Fitting a helical minibinder to a GTP pyrophosphokinase

A surface that mixes hydrocarbon with charge poses an awkward problem: a binder has to cover the oily side chains closely without stranding the charged ones away from water or a partner. This largely helical site on a GTP pyrophosphokinase from Clostridiaceae is such a surface. All the structures and binding outcomes here came from prediction, and none was measured.

Target sequence: MEKEFFFSLPFFERALTLATIKHAGQVDKGGRPYIMHVIRVMQGVEDDDEKIIALLHDLIEDTDFTLDDLKEYEFLDEIIDGVSLLTRDPEAGYMKYIENLSNNKKARNVKLSDLKDNQDHTRLKNPMTEEGQIRLEKYRAAEAYIRKIIKKEEKDKDKIGGKNE

Starting minibinder, 78 residues: SEALERAAEKVEKLAETLFELVPADVLTDEILDALEDVIVTEQARRRLGDGGGDRRRRRRLRRVFRRRRRRYRRRRRR

Computed backbone of the complex, before any changes:
Amino acid sequence: MEKEFFFSLPFFERALTLATIKHAGQVDKGGRPYIMHVIRVMQGVEDDDEKIIALLHDLIEDTDFTLDDLKEYEFLDEIIDGVSLLTRDPEAGYMKYIENLSNNKKARNVKLSDLKDNQDHTRLKNPMTEEGQIRLEKYRAAEAYIRKIIKKEEKDKDKIGGKNE
Amino acid sequence: SEALERAAEKVEKLAETLFELVPADVLTDEILDALEDVIVTEQARRRLGDGGGDRRRRRRLRRVFRRRRRRYRRRRRR
């Protein structure tokens, strides 16, 4: 595929096109096209950069695409950083991965949308299996952690604004 | 309006890009419906201001995508 053709596309369109191509033929646990999960995650966030990160968020984890490839496609550093934080190292602990991404506002918002989509799918496909319940508990714990960090930052901003004035 | 014509041009170009680059067996009706909705919604939001395009303007953008989709399907007729 020629990268030069992509350079004529604005970043959202570039990300959508890349994601559609790279996830081609991939299916989720329910046998649905994987790109549909990616689209729903993107639709669950409002910020333009978050939408771009969401479209790209599984490329490195689930395809042969690398962080260097994202740089060669000329995505901005903050997009690449968000995708990197959302790419799990299989040898690292899941909650450490959640803790690390929670310090990035855009990455954690994308992760909340990803967790919501994963919970909806698990409930619909495997609500009563032990594996399904373990996955749901993991997703709920991750979501709770991220929301706690957001609430803490909101309280800290109120204290800083009141005291630093 | 110029904003609507620019949005329509972007929808048309992106549809052409997808149909050229994405393997045909990936572009099922389910995926095409989703791509249509995404592309129309995002082009309307980004280019038509706070209204995101009223229903009439979004319908115009949808017709542009659907015209390219029909053209694509005819070229692939069995």

At the start, the binder's first helix set L14, T17, L18 and L21 along the target between F5 and T17, and its loop residues V22 and V26 covered target T20, I21 and A24. Its second helix ran from target P33, past L16 and F12, to the charged E13, D48 and K51. Every substitution below was in the binder, and each mutant was built on and compared with the working design, the best one up to that point.

Mutant 1. With L21K+L35F, the binder was predicted to hold the target less tightly. Binder L21 had rested against target F5 and F6, whereas lysine kept only F5. The new ring at position 35 met target T20 in place of L16, and binder I39 lost L16 too. A charge beside aromatic rings and poorer cover of L16 were both plausible costs.

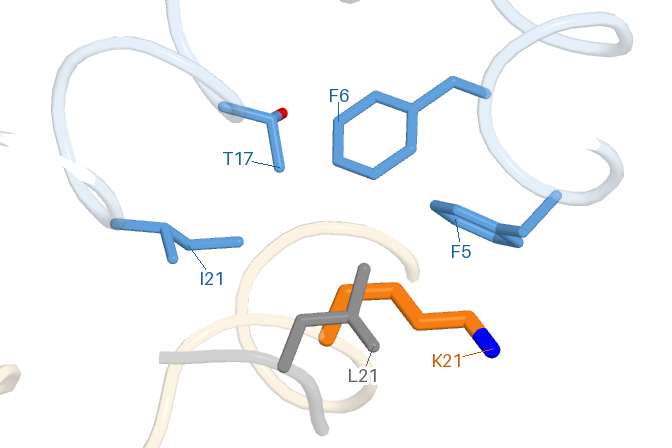
L21K near target F5, F6, T17 and I21, with the old side chain in gray, the new one in orange and target residues in blue. Dashes in these pictures mark polar contacts in a single prediction; the text goes by what most predictions agree on, which may be fewer bonds.

Mutant 2. Versus the working design, L14E+L21Y bound about equally well in the model, and was not kept. Binder E14 sat near the like charge of target E13 but formed a hydrogen bond to target T17, which binder L18 no longer touched. The tyrosine kept target F5 and lost F6. Gains and losses may have cancelled.

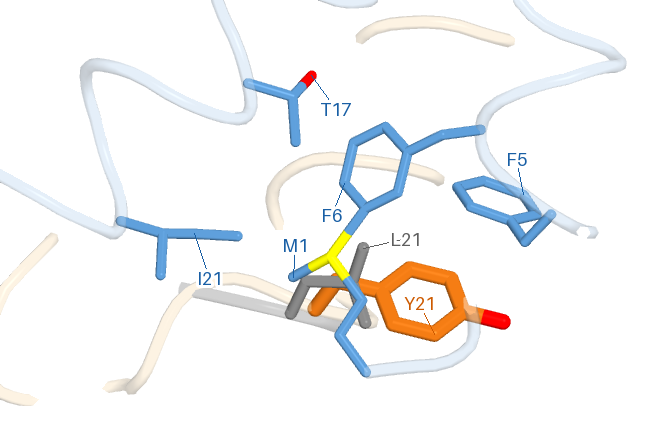
L21Y with target F5, F6, T17 and I21.

Mutant 3. When L35V+R46Y was made, predicted recognition of the target deteriorated sharply. The shorter valine left target L16 and only grazed target T20 and I39, while the tyrosine found no lasting partner where arginine had lain against target F12. Binder L18 gained target T20, but binder V38 lost target I39. Either substitution could have loosened the second helix's hold.

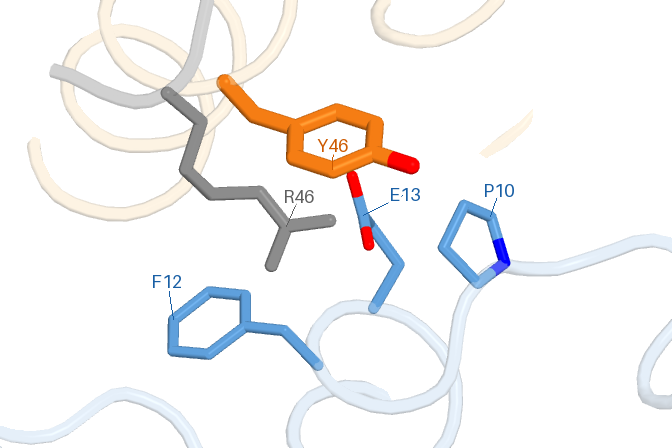
R46Y with target P10, F12 and E13.

Mutant 4. With A34L+R46A, the binder was expected to bind far more weakly. Leucine kept position 34's contact with target M36 and also reached target I39, but alanine at 46 gave up target F12. Binder L35 gained target T20 as binder V22 lost it, and binder I39 left target L16. The damage may have come from added bulk, the missing arginine or both.

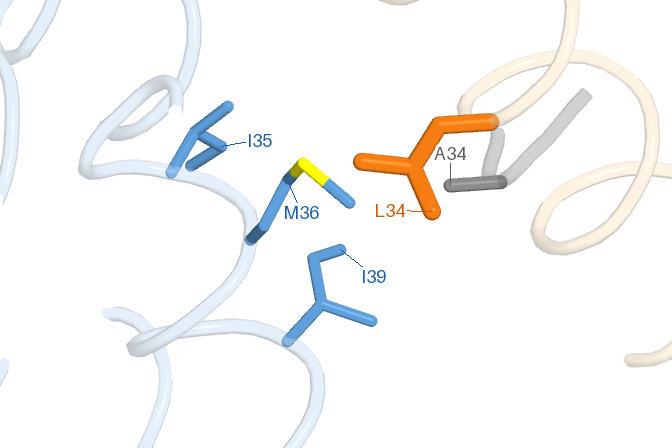
A34L with target I35, M36 and I39.

Mutant 5. Against the working design, T17I+E42G was computed to bind far worse. Isoleucine preserved the contact with target L9. Glycine, however, erased E42's contact with target F12 and its salt bridge to target K51, and the bridge from binder R45 to target D48 went as well. Those lost charge pairs were the likelier cause, perhaps compounded by glycine's tendency to destabilize helices.

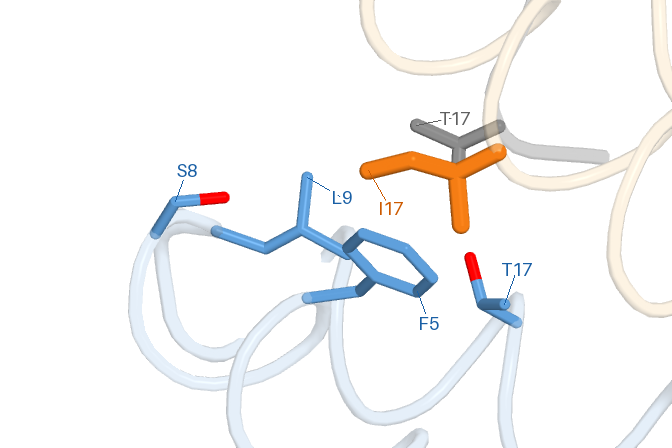
T17I with target F5, S8, L9 and T17.

Mutant 6. Once E30M was introduced, modelled recognition fell steeply. Binder E30 had leaned on P33 in a target loop, but the methionine mutant could not be placed on the target with any certainty. The substitution removed a negative charge, though there were no trustworthy new contacts to explain the result.

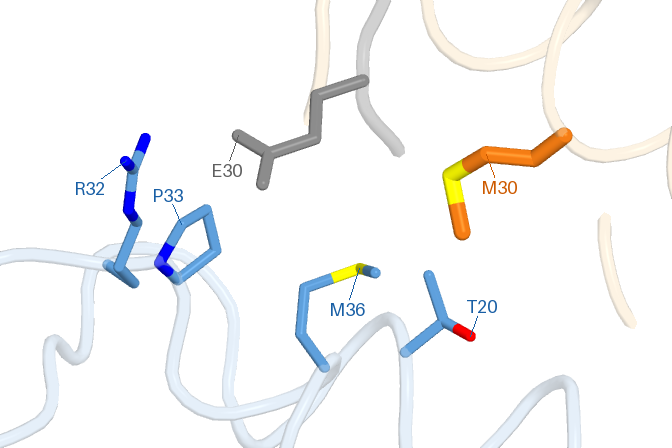
E30M laid onto the earlier design's pose, with target T20, R32, P33 and M36.

Mutant 7. With E30Q, the binder was predicted to bind much less avidly. Glutamine still touched target P33, although binder V22 lost target T20 and binder I39 lost target L16. Glutamine has nearly the shape of glutamate, so this result and E30M together suggested that the charge mattered, possibly because target R32 lay nearby.

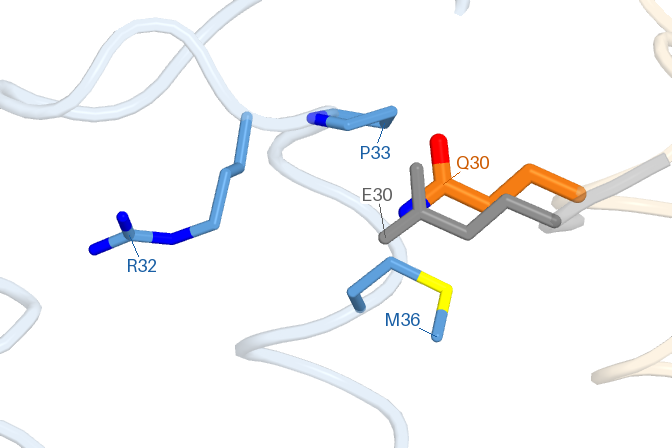
E30Q with target R32, P33 and M36.

Mutant 8. Compared with the working design, V26I+R46K bound worse in the prediction. Isoleucine touched target A24 just as valine had. Lysine traded arginine's contact with target F12 for a salt bridge to target E13, while binder E42 lost its bridge to target K51 and sat near the like charge of target D48. The new ion pair apparently did not make up for that disruption.

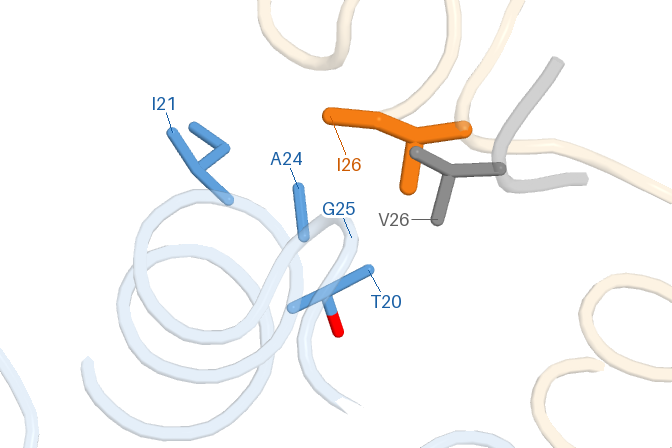
V26I with target T20, I21, A24 and G25.

Mutant 9. When I39L+E42D was made, computed recognition declined. Leucine only brushed target L16, which isoleucine had met more fully. Aspartate kept target F12 but lost the salt bridge to target K51. It carries glutamate's charge on a chain one carbon shorter, so reach may have mattered, though the looser fit at position 39 could have contributed.

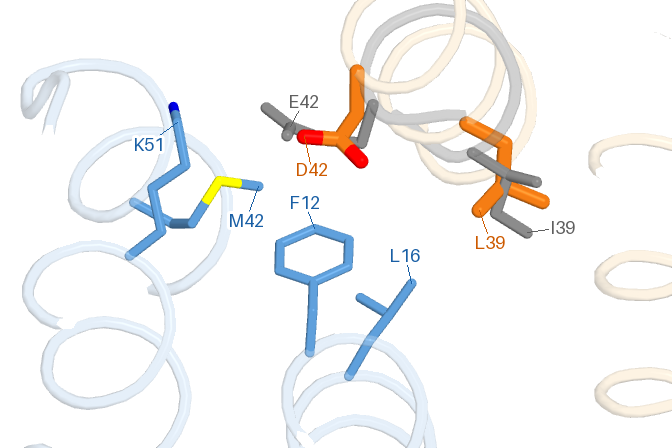
I39L+E42D with target F12, L16, M42 and K51.

Mutant 10. With A34F, the binder was expected to hold the target less well. The ring retained target M36 and added target I39, as leucine had in mutant 4, so the contacts alone did not explain the decline. A small residue here may simply have let the second helix sit closer to the target.

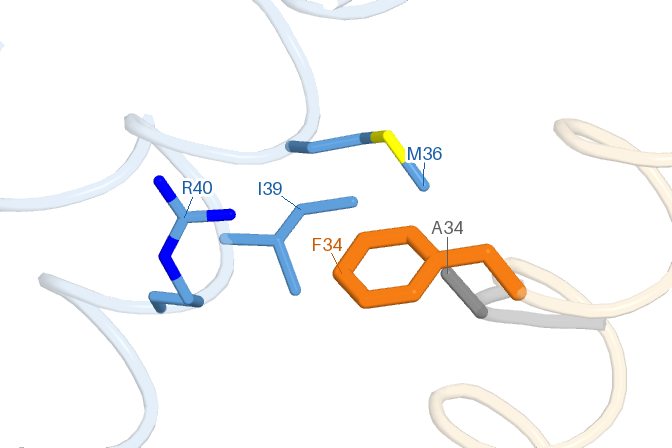
A34F with target M36, I39 and R40.

Mutant 11. Versus the working design, T17I+I31H was modelled as binding far worse. Isoleucine at 17 touched target F5 as well as L9, and histidine touched target I35 as well as P33, while binder V22 lost target T20. These shifts offered little explanation. A polar ring may have suited that hydrocarbon patch poorly, but neither substitution was tested alone.

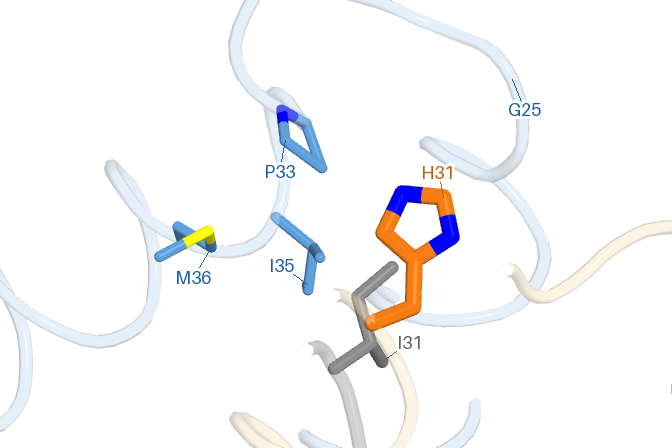
I31H with target G25, P33, I35 and M36.

Mutant 12. After L18V, predicted recognition of the target weakened. Leucine had rested on target T17, which valine scarcely reached, and binder I39 lost target L16. Valine is shorter and less comfortable in a helix, and either property could have accounted for the loss.

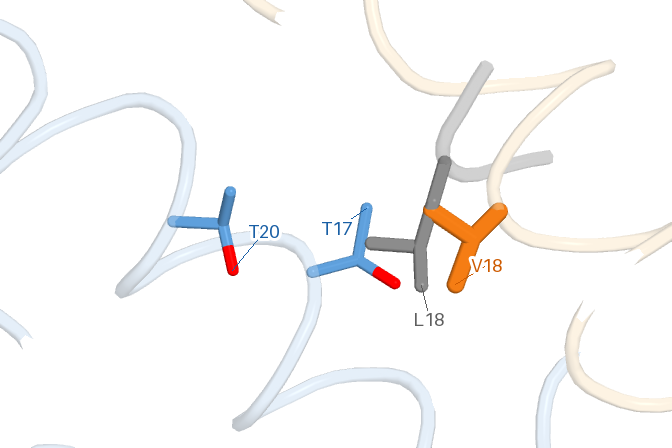
L18V with target T17 and T20.

Mutant 13. With V38M, the binder was computed to bind far less tightly. Valine had nestled among target F12, L16, I39 and M42, and the mutant yielded no reliable bound arrangement. Methionine is also hydrophobic, so the likely trouble was shape: its longer chain may not have fitted a hollow that suited compact valine.

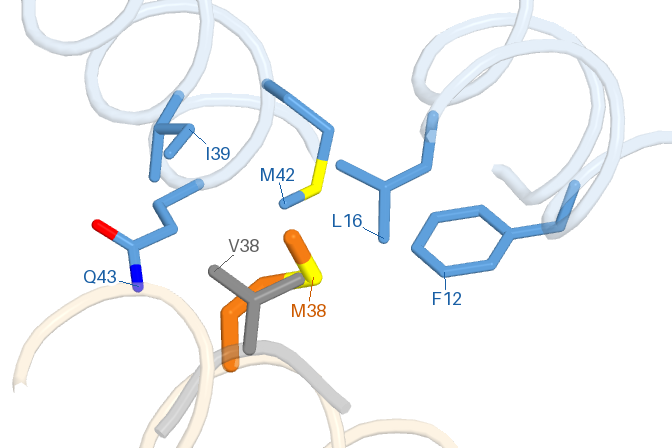
V38M with target F12, L16, I39 and M42.

Mutant 14. Against the working design, T17N bound about as well in the model, and was set aside. Asparagine kept target L9, while binder L21, V22 and I39 lost target F6, T20 and L16, respectively. The latter two losses had also accompanied E30Q, so they probably did not explain that mutant's large decline.

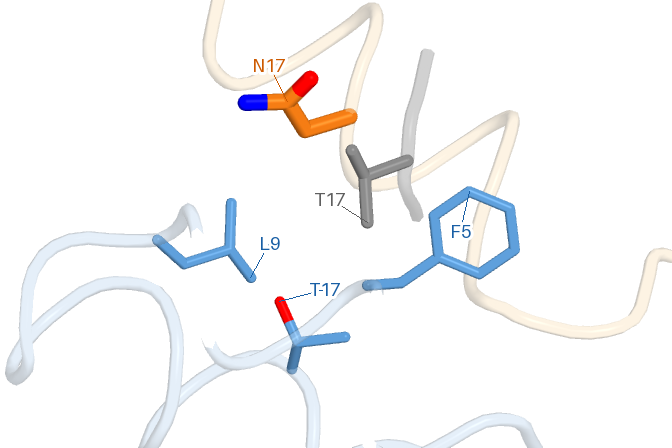
T17N with target F5, L9 and T17.

Mutant 15. When Q43L was made, predicted recognition improved greatly. Glutamine's hydrogen bond to target E13 gave way to a nonpolar contact with the same residue, and binder R46 gained contact with target D48. An exposed hydrogen bond often earns little because water competes for it, whereas leucine could have covered the hydrocarbon part of E13 and steadied the helix. This mutant became the working design.

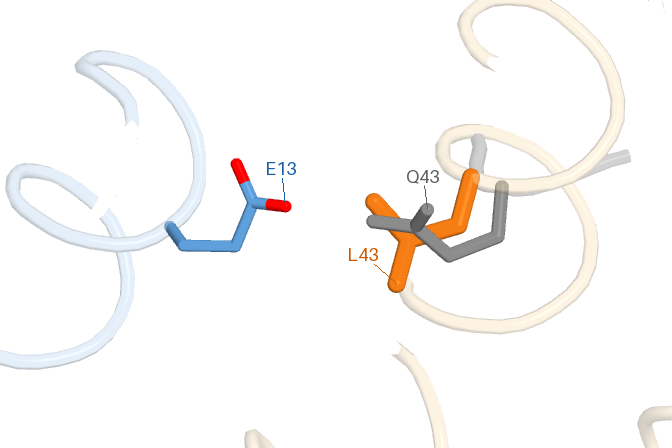
Q43L with target E13.

Mutant 16. With L21M added, the binder was expected to bind much as before. In the working design, binder L21 now touched target F5, F6 and I21, and methionine met the same residues. One flexible hydrophobic side chain seemed able to do the job as well as leucine, and L21 stayed.

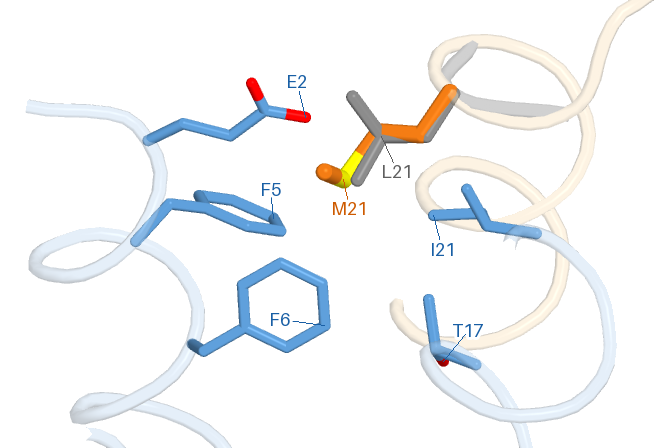
L21M with target F5, F6, T17 and I21.

Mutant 17. Compared with the working design, E42Y was predicted to bind worse. Tyrosine kept target F12 but lost the salt bridge to target K51, which now lay near the like charge of binder R45. Binder L43 also left target E13, and binder R46 left F12. As with glycine and aspartate at this position, the missing K51 bridge was a likely cost.

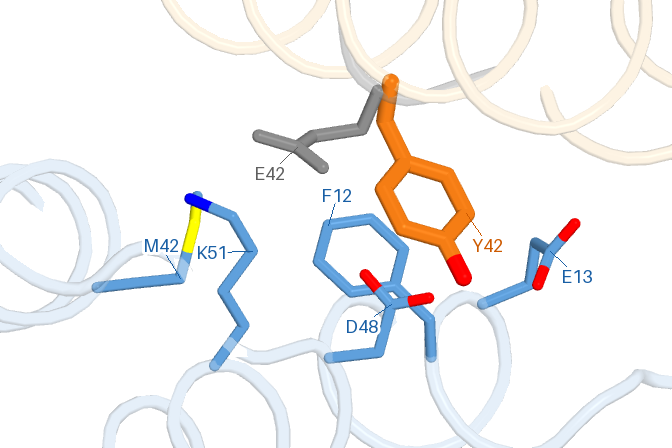
E42Y with target F12, E13, D48 and K51.

Mutant 18. Once L14F+V22A was introduced, modelled recognition improved. Leucine at 14 had touched only target E13, whereas phenylalanine spread across target E13, L16 and T17. Alanine gave up target T20 and just skimmed target I21. Binder T17 and E30 regained target L9 and P33, while binder L18 and I39 lost target T17 and L16. The ring's broader cover may have outweighed those losses, but the two substitutions were never separated. Both were kept.

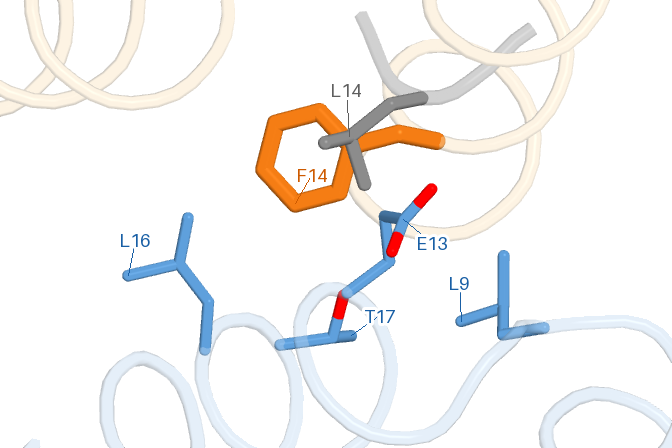
L14F with target L9, E13, L16 and T17.

The best design overall carried L14F+V22A+Q43L. It was predicted to bind far better than the starting design, and its interface was modelled with confidence.

Final sequence: SEALERAAEKVEKFAETLFELAPADVLTDEILDALEDVIVTELARRRLGDGGGDRRRRRRLRRVFRRRRRRYRRRRRR

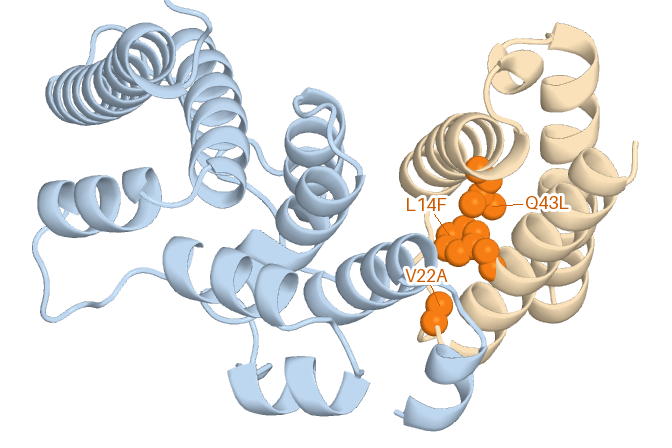
The whole final complex, with the target in pale blue, the binder in pale orange and the side chains that differ from the start as orange spheres.

For this target, the predictions favored closely fitted hydrophobic side chains along the binder's second helix. That meant compact V38 among target F12, L16, I39 and M42, small A34 against target M36, and leucine over glutamine at 43 beside target E13, which gave the largest predicted gain. Binder I31 and L35 also looked worth keeping, though they were changed only in pairs. On the first helix, leucine was preferred to valine at 18, and F14 was favored in combination with A22. Positions 17 and 21 had some latitude, accepting asparagine and methionine, respectively.

Around that core, the predictions favored well-placed charges. In the final model, binder E30 paired with target R32, E42 with target K51, R45 and R46 with target D48, and R47 with target E13. The evidence was firmest for the glutamates, since R46 was replaced only alongside other substitutions and R45 and R47 were never varied. The changes to avoid, on these predictions, were neutralizing binder position 30, shortening or neutralizing 42, giving up arginine at 46, and adding bulk at 34 or 38.